Side-chain recognition between a minibinder and an Appr-1-p processing protein

The target was an Appr-1-p processing protein from Gammaproteobacteria, possibly a single domain of a longer chain. The binder was a helical miniprotein of 78 residues.

Target sequence: MPISVFNDNIFTSKAQTLVNTVNCEGIMGAGIALECRLRYPDMFNRYQQFCEQKQLYPGKLWLYKGDDRWILNFPTKLQWKLPSKLQYLELGFTNLLQTYQQRGITSIALPLLGADRGGLDKQQVLALMQQRLAPLAEHITVEIYLYRPDAKDDLFNQFAHQLGRLNAAQLKDQTGISTQRLETLQHAVVSGRYAQINQLVELPGIGLKTLEQVFRFCQQPPPENINLF

Starting binder sequence: MDEEERQRRRLREQLDFLEEFVRRLVDDDDDREDFQEIIKLFRNFIDNTDDFEELVLLIRIYLQYVFRQLREALRRRR

Structure prediction before any mutation:
Amino acid sequence: MPISVFNDNIFTSKAQTLVNTVNCEGIMGAGIALECRLRYPDMFNRYQQFCEQKQLYPGKLWLYKGDDRWILNFPTKLQWKLPSKLQYLELGFTNLLQTYQQRGITSIALPLLGADRGGLDKQQVLALMQQRLAPLAEHITVEIYLYRPDAKDDLFNQFAHQLGRLNAAQLKDQTGISTQRLETLQHAVVSGRYAQINQLVELPGIGLKTLEQVFRFCQQPPPENINLF
Amino acid sequence: MDEEERQRRRLREQLDFLEEFVRRLVDDDDDREDFQEIIKLFRNFIDNTDDFEELVLLIRIYLQYVFRQLREALRRRR
């Protein structure tokens, strides 16, 4: 099967497993890694423990089996400030090709590994990924996602919908977020400048704790389901 | 000393040999530095990986990579 390449939001993929790019230092601070941290806080806590215990290295892959999705944590850096290296990718690909069947991986979506904040050349990484993952693609569906910052996902759309449905008191009560921060978030969401909740971290007064409250709110069933239906 | 620690000692000795082999046969400075970094990572996970089955997997993966890259580096010499 040919490898599909999409210019889209990887969280819209229907693949069983998504690849998250990580460092070996215990920081998921931006992009897909921040989104994964916010979507899977128990995974992030365990990832930090692995790093503190020096149990994560280039070439070691860690599969987190979430309720809705499996996340394959793929080290592309030793430390969060250091660049990615092609040799780290090669080690990870070697592990994946040898272990995917034993892990129970049946379809996989990968971002462009190590290219954004890792500093690797995007065309070189894409060519390497297509070459090295071609044997895997003979057996399972393999998708590569090129980053598209304006591509919305399920949680962003759900947050935008709830901001339009609930009044200020309900939002404060259900999210725990201050009225001032909620106004900042509402303005940002309607601006059309953002498509992913992790991107909102750049807003003044909006930090990781506020985004954790947003993700927790979006992942709970809405209480109005009880009232009308 | 138990069997796992005996095997770790053997692996460290094999890495000493590989490091000497790289020093003698790999001419390109960039290639040599890449191999030395990989060998250093190899020593670190031999020392720190508690799960022996995971250690064996990582060793296999790293050795396959190193031998592939050595073959590539030596082919470029010729």

The site on the target had two adjoining parts. One was largely loop and included Gln55, Tyr57, Pro58 and Lys60. The other was mainly helical and ran from Lys85 through Gln87, Glu90 and Leu91 to Thr99. The binder addressed both, chiefly with its second and third helices.

All structures and outcomes described here were computed predictions, and none was measured in a laboratory. Each round introduced substitutions into the best binder so far, called the parent.

Round 1. Binding after T49F was predicted to be stronger. Thr49, in the loop between binder helices 2 and 3, had only grazed the target's Gln55 and Tyr57. Phe49 packed against both and also reached Lys60. Nearby, binder Asn44 and Asp50 gained backbone hydrogen bonds with target Tyr57 and Gln55, respectively, and binder Asn48 settled against target Lys54. The larger nonpolar side chain probably filled space that threonine had left open, seating the surrounding segment more closely. This variant became the parent.

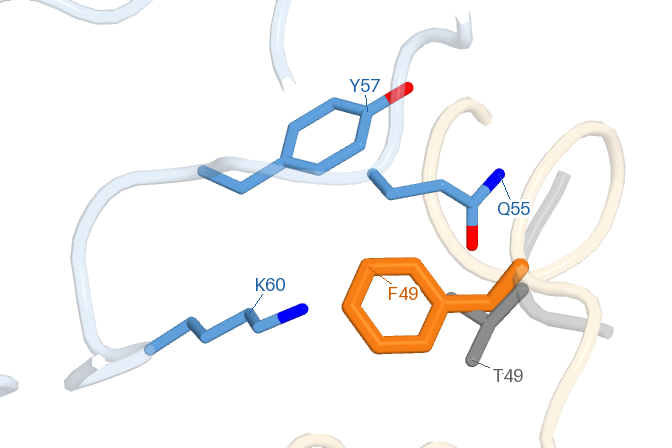
Binder substitution T49F beside target Gln55, Tyr57 and Lys60, with the old side chain in gray, the new one in orange and target residues in blue. Throughout, dashed lines are the polar contacts of just the one model drawn; the discussion ignores those that don't recur across predictions.

Round 2. As a variant of the parent, E54Q was predicted to be a far weaker binder. Glu54, on binder helix 3, had lain against the target's Lys60 and formed a salt bridge with it. With glutamine, no reliable bound arrangement emerged. Because glutamine keeps nearly the same shape, the missing negative charge was the likeliest cause. The parent was retained.

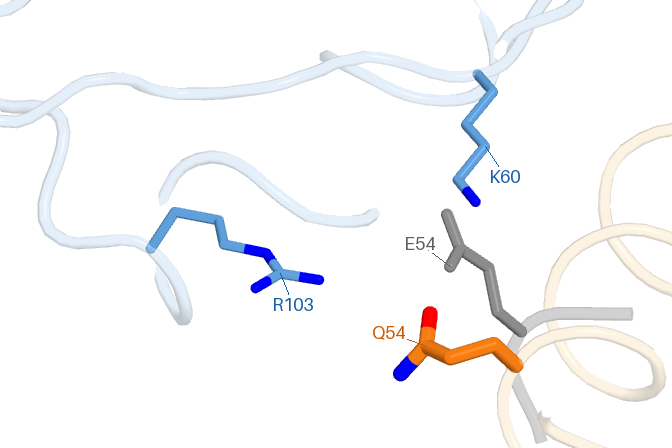
Binder substitution E54Q, shown with target Lys60 and Arg103.

Round 3. The substitution L57I underperformed the parent in predicted binding and was dropped. Leu57, on binder helix 3, had rested on the target's Thr99, whereas Ile57 made no consistent contact. One turn along the helix, binder Ile61 also lost touch with target Leu91. Isoleucine is as nonpolar as leucine but branches closer to the backbone, so the difference probably lay in shape and reach.

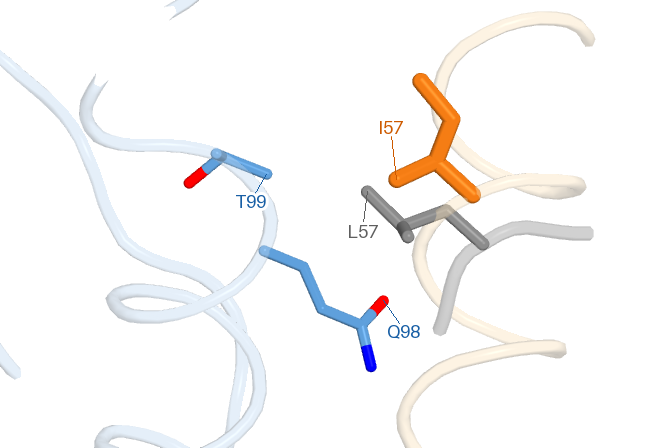
Binder substitution L57I, shown with target Gln98 and Thr99.

Round 4. Carrying I38Q, the binder was expected to bind the target far less readily. Ile38, on binder helix 2, had packed against the target's Gln87, and the glutamine variant could not be placed on the target with confidence. A polar amide may have been costly to shield from water where a hydrocarbon had fitted. The parent kept its isoleucine.

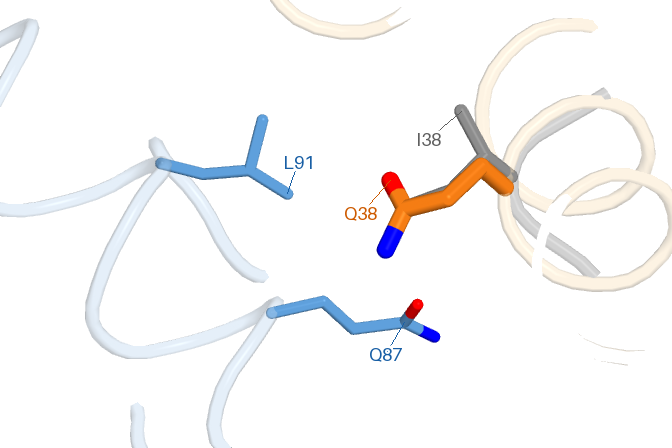
Binder substitution I38Q near target Gln87 and Leu91, with the variant superimposed on the parent's pose.

Round 5. In terms of predicted binding, Y65R with R68D was a large step backward from the parent. On binder helix 3, Tyr65 had covered the target's Gln87, Glu90 and Leu91, while Arg68 had formed a salt bridge with Glu90 close to the like-charged Arg132. The variant yielded no dependable complex. Aspartate might have suited Arg132, but it would also have faced the negative Glu90, and the aromatic surface at position 65 was lost at the same time. The two effects could not be separated, and neither substitution was kept.

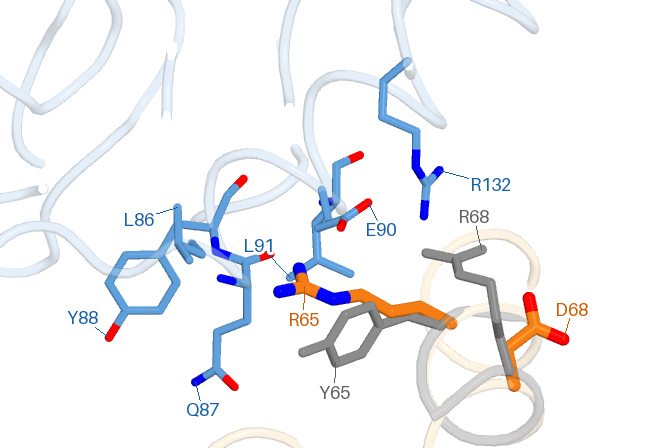
Binder substitutions Y65R and R68D, superimposed on the parent's pose, with target Leu86, Gln87, Tyr88, Glu90, Leu91 and Arg132.

Round 6. Modelled binding after F49H and Q64D was much weaker. In the binder loop, His49 still lay against the target's Tyr57 and Lys60, and it formed hydrogen bonds to Gln55 and Tyr57. On helix 3, Asp64 touched target Thr94 but lacked the hydrogen bond that Gln64 had made to Gln98. Binder Arg68 gained a hydrogen bond to Thr94, while binder Asn44 lost its backbone bond with Tyr57. The more polar ring, the shorter charged side chain or both could have been responsible. The new hydrogen bonds evidently did not compensate, and the parent stood.

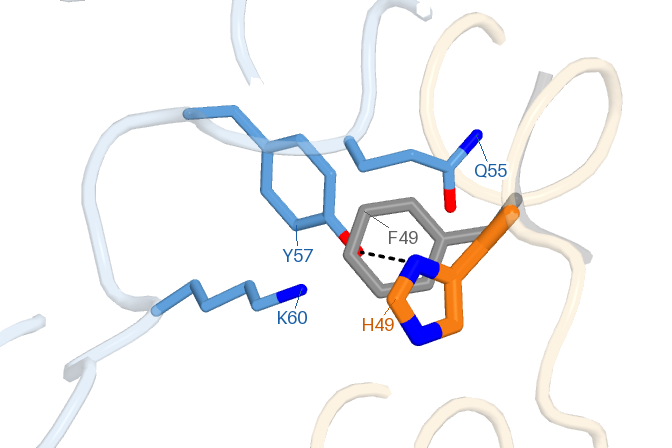
Binder substitution F49H, shown with target Gln55, Tyr57 and Lys60.

Round 7. The E37K variant was computed to be a far weaker binder than the parent. Glu37, on binder helix 2, had made a salt bridge with the target's Lys85 and hydrogen bonds to Gln87 and Tyr88. No credible docking remained with lysine, which cannot accept those hydrogen bonds and would presumably have repelled Lys85. The substitution was discarded.

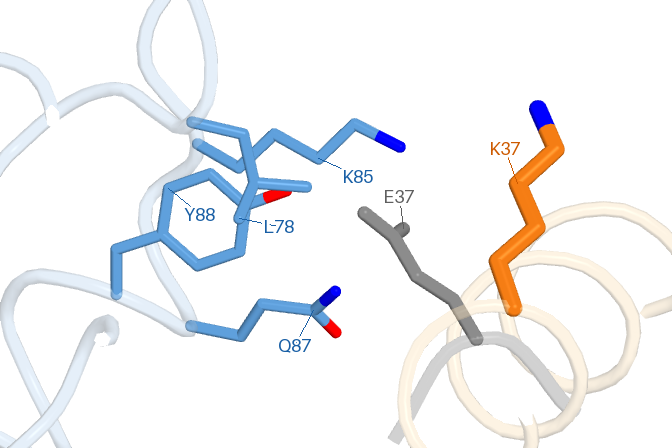
Binder substitution E37K, laid over the parent's pose, with target Leu78, Lys85, Gln87 and Tyr88.

Round 8. The substitution I61T fell far short of the parent in predicted binding. Ile61, on binder helix 3, had fitted against the target's Leu91, Thr94 and Asn95, and the threonine variant had no well-defined position on the target. Threonine keeps the branch near the backbone but is smaller and carries a hydroxyl, which suggested that this patch needed nonpolar bulk. The parent was unchanged.

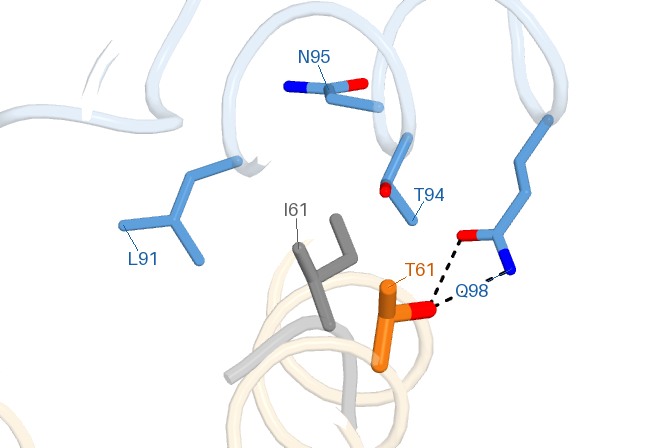
Binder substitution I61T, shown with target Leu91, Thr94, Asn95 and Gln98.

Round 9. With D28N and F45A, the binder was predicted to bind the target more readily. Position 28, in a binder loop, had no lasting target contact as either residue. On helix 2, Phe45 had packed on the target's Tyr57, which Ala45 only brushed. Binder Leu58 gained contact with target Gly59, while binder Tyr62 lost its packing on Pro58. Removing the ring may have let the surfaces settle differently, but the contacts did not clearly explain the gain, and neither substitution was tested alone. Both passed into the new parent.

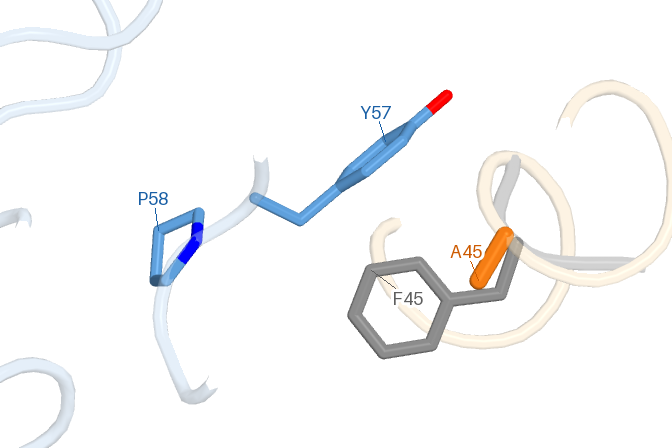
Binder substitution F45A, shown with target Tyr57 and Pro58.

Round 10. For predicted binding, E54M was a major setback relative to the parent. Although Glu54 on binder helix 3 now made only glancing contact with the target's Lys60, methionine left no trustworthy model of the complex. Two neutral replacements, one polar and one nonpolar, had thus fared alike. This pointed to the charge, which can act without close packing, and glutamate was retained.

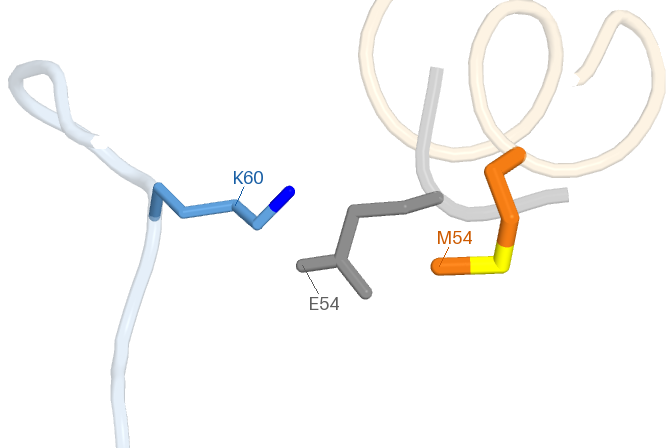
Binder substitution E54M, shown with target Lys60.

Round 11. Predicted binding after I38L was about the same. In this parent, Ile38 on binder helix 2 touched the target's Leu91, and Leu38 leaned on Gln87 instead. Binder Ala45 gained packing on target Tyr57, while binder Asn48 lost a hydrogen bond to it. Taken with the glutamine variant, this suggested that nonpolar character mattered more here than exact shape. The substitution was not carried forward.

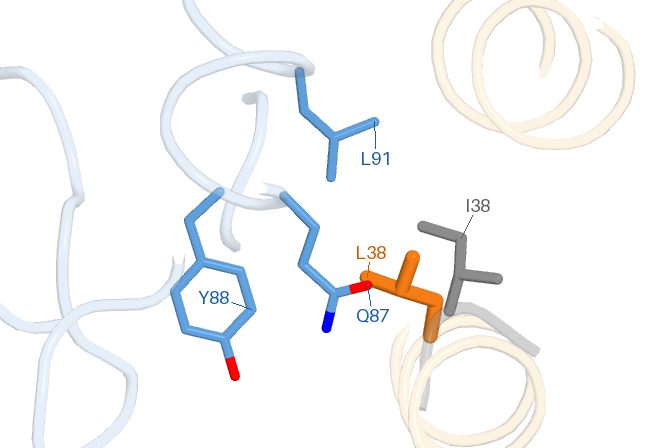
Binder substitution I38L, shown with target Gln87, Tyr88 and Leu91.

Round 12. As a variant of the parent, F49L was modelled as a stronger binder. Leu49, in the binder loop, met the same target residues as phenylalanine had: Gln55, Tyr57 and Lys60. Binder Ala45 and Leu58 both gained packing on Tyr57, although binder Asn48 gave up its hydrogen bond to that residue. Leucine was apparently large enough to fill the space that threonine had left, yet compact enough to let its neighbours approach. This variant became the parent.

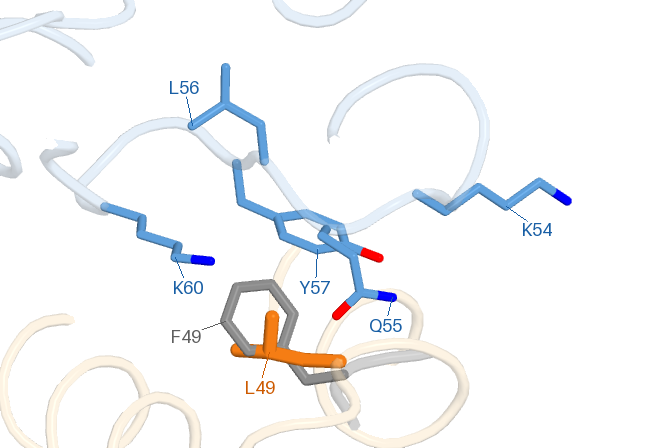
Binder substitution F49L, shown with target Lys54, Gln55, Leu56, Tyr57 and Lys60.

Round 13. The substitution I61S greatly underperformed the parent in computed binding. Of the three target residues that Ile61 had contacted from helix 3, Ser61 kept Thr94 and lost Leu91 and Asn95, while adding a hydrogen bond to Gln98. Binder Ile38 also left target Leu91, and binder Glu54 lost its packing on target Lys60. As with threonine, a small polar group seemed a poor exchange for hydrocarbon surface, and it was not kept.

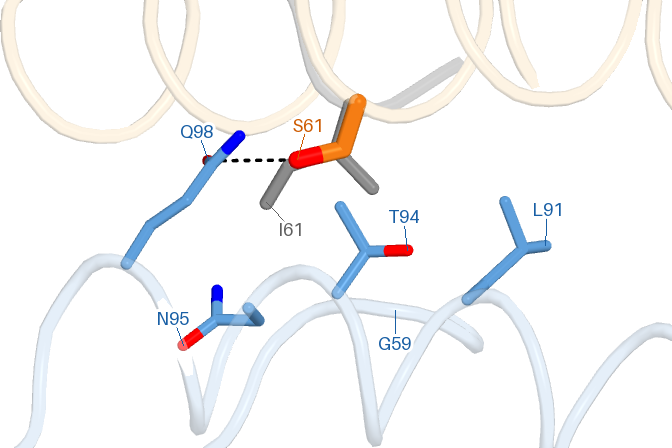
Binder substitution I61S, shown with target Gly59, Leu91, Thr94, Asn95 and Gln98.

Round 14. Bearing Q7I and N44D, the binder was expected to bind the target much as before. Position 7, on binder helix 1, made no regular target contact in either form. On helix 2, Asp44 preserved the backbone hydrogen bond that Asn44 had made with the target's Tyr57 and added some packing against it. The similar shapes of asparagine and aspartate were consistent with this tolerance. The parent remained in place.

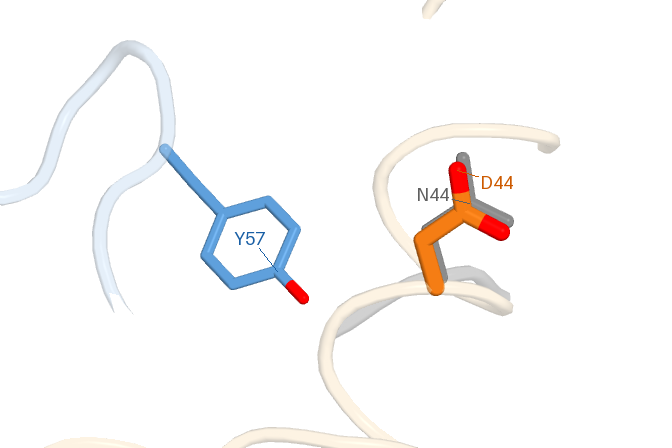
Binder substitution N44D, shown with target Tyr57.

Round 15. In predicted binding, L49F with I61V was a step backward from the parent. Both binder positions kept their target partners: Gln55, Tyr57 and Lys60 for Phe49, and Leu91, Thr94 and Asn95 for Val61. Binder Asp34, Asn48 and Gln64 gained contacts, but binder Glu37 lost its packing on target Lys85 and Tyr88 and its hydrogen bond to Gln87. Since L49F reversed the gain of round 12, it could have explained the decline by itself, leaving the effect of valine uncertain. Neither substitution was adopted.

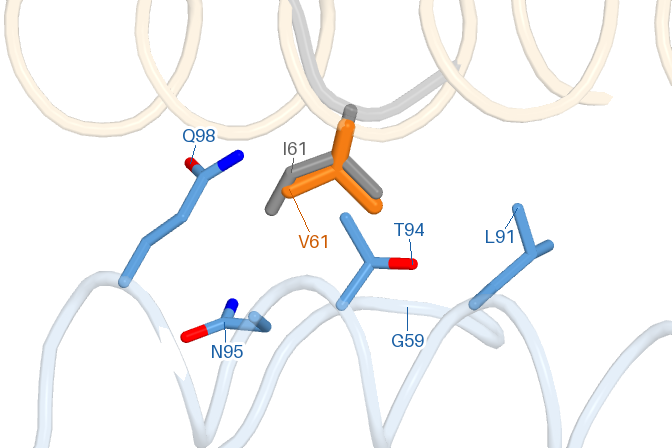
Binder substitution I61V, shown with target Gly59, Leu91, Thr94, Asn95 and Gln98.

The best design overall came from round 12 and differed from the start by D28N, F45A and T49L. Its interface was modelled with confidence, and its predicted binding was far better than that of the starting binder.

Final binder sequence: MDEEERQRRRLREQLDFLEEFVRRLVDNDDDREDFQEIIKLFRNAIDNLDDFEELVLLIRIYLQYVFRQLREALRRRR

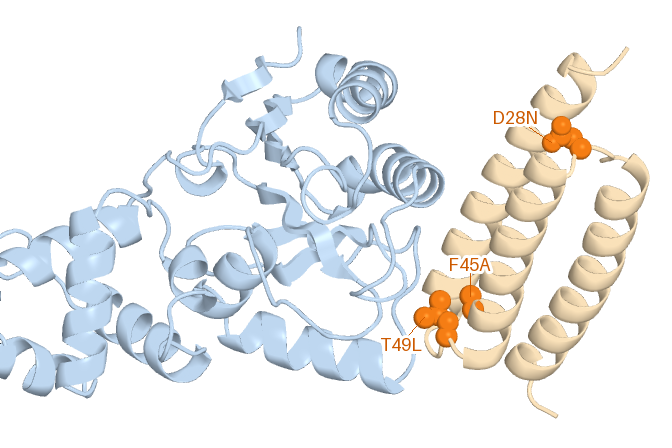
The whole final complex, with the target in pale blue, the binder in pale orange and the side chains that differ from the start as orange spheres.

For this target, the predictions favored nonpolar packing supported by two acidic side chains. Against the target's Gln55, Tyr57 and Lys60, binder position 49 did best with leucine, followed by phenylalanine and then threonine. Alanine sufficed at nearby position 45, though it was tested only alongside D28N. Against the target's helical surface, the preferred binder residues were isoleucine at 61, isoleucine or leucine at 38, and leucine at 57. Binder Glu37 and Glu54 supplied negative charge opposite target Lys85 and Lys60, respectively.

The predictions disfavored reversing the charge at binder position 37, neutralizing it at 54, placing polar side chains at 38 or 61, and using isoleucine at 57. They also supported keeping binder Gln64, Tyr65 and Arg68, with less certainty because these were changed only in pairs of substitutions. New hydrogen bonds were no sure guide to improvement when they came at the expense of nonpolar surface.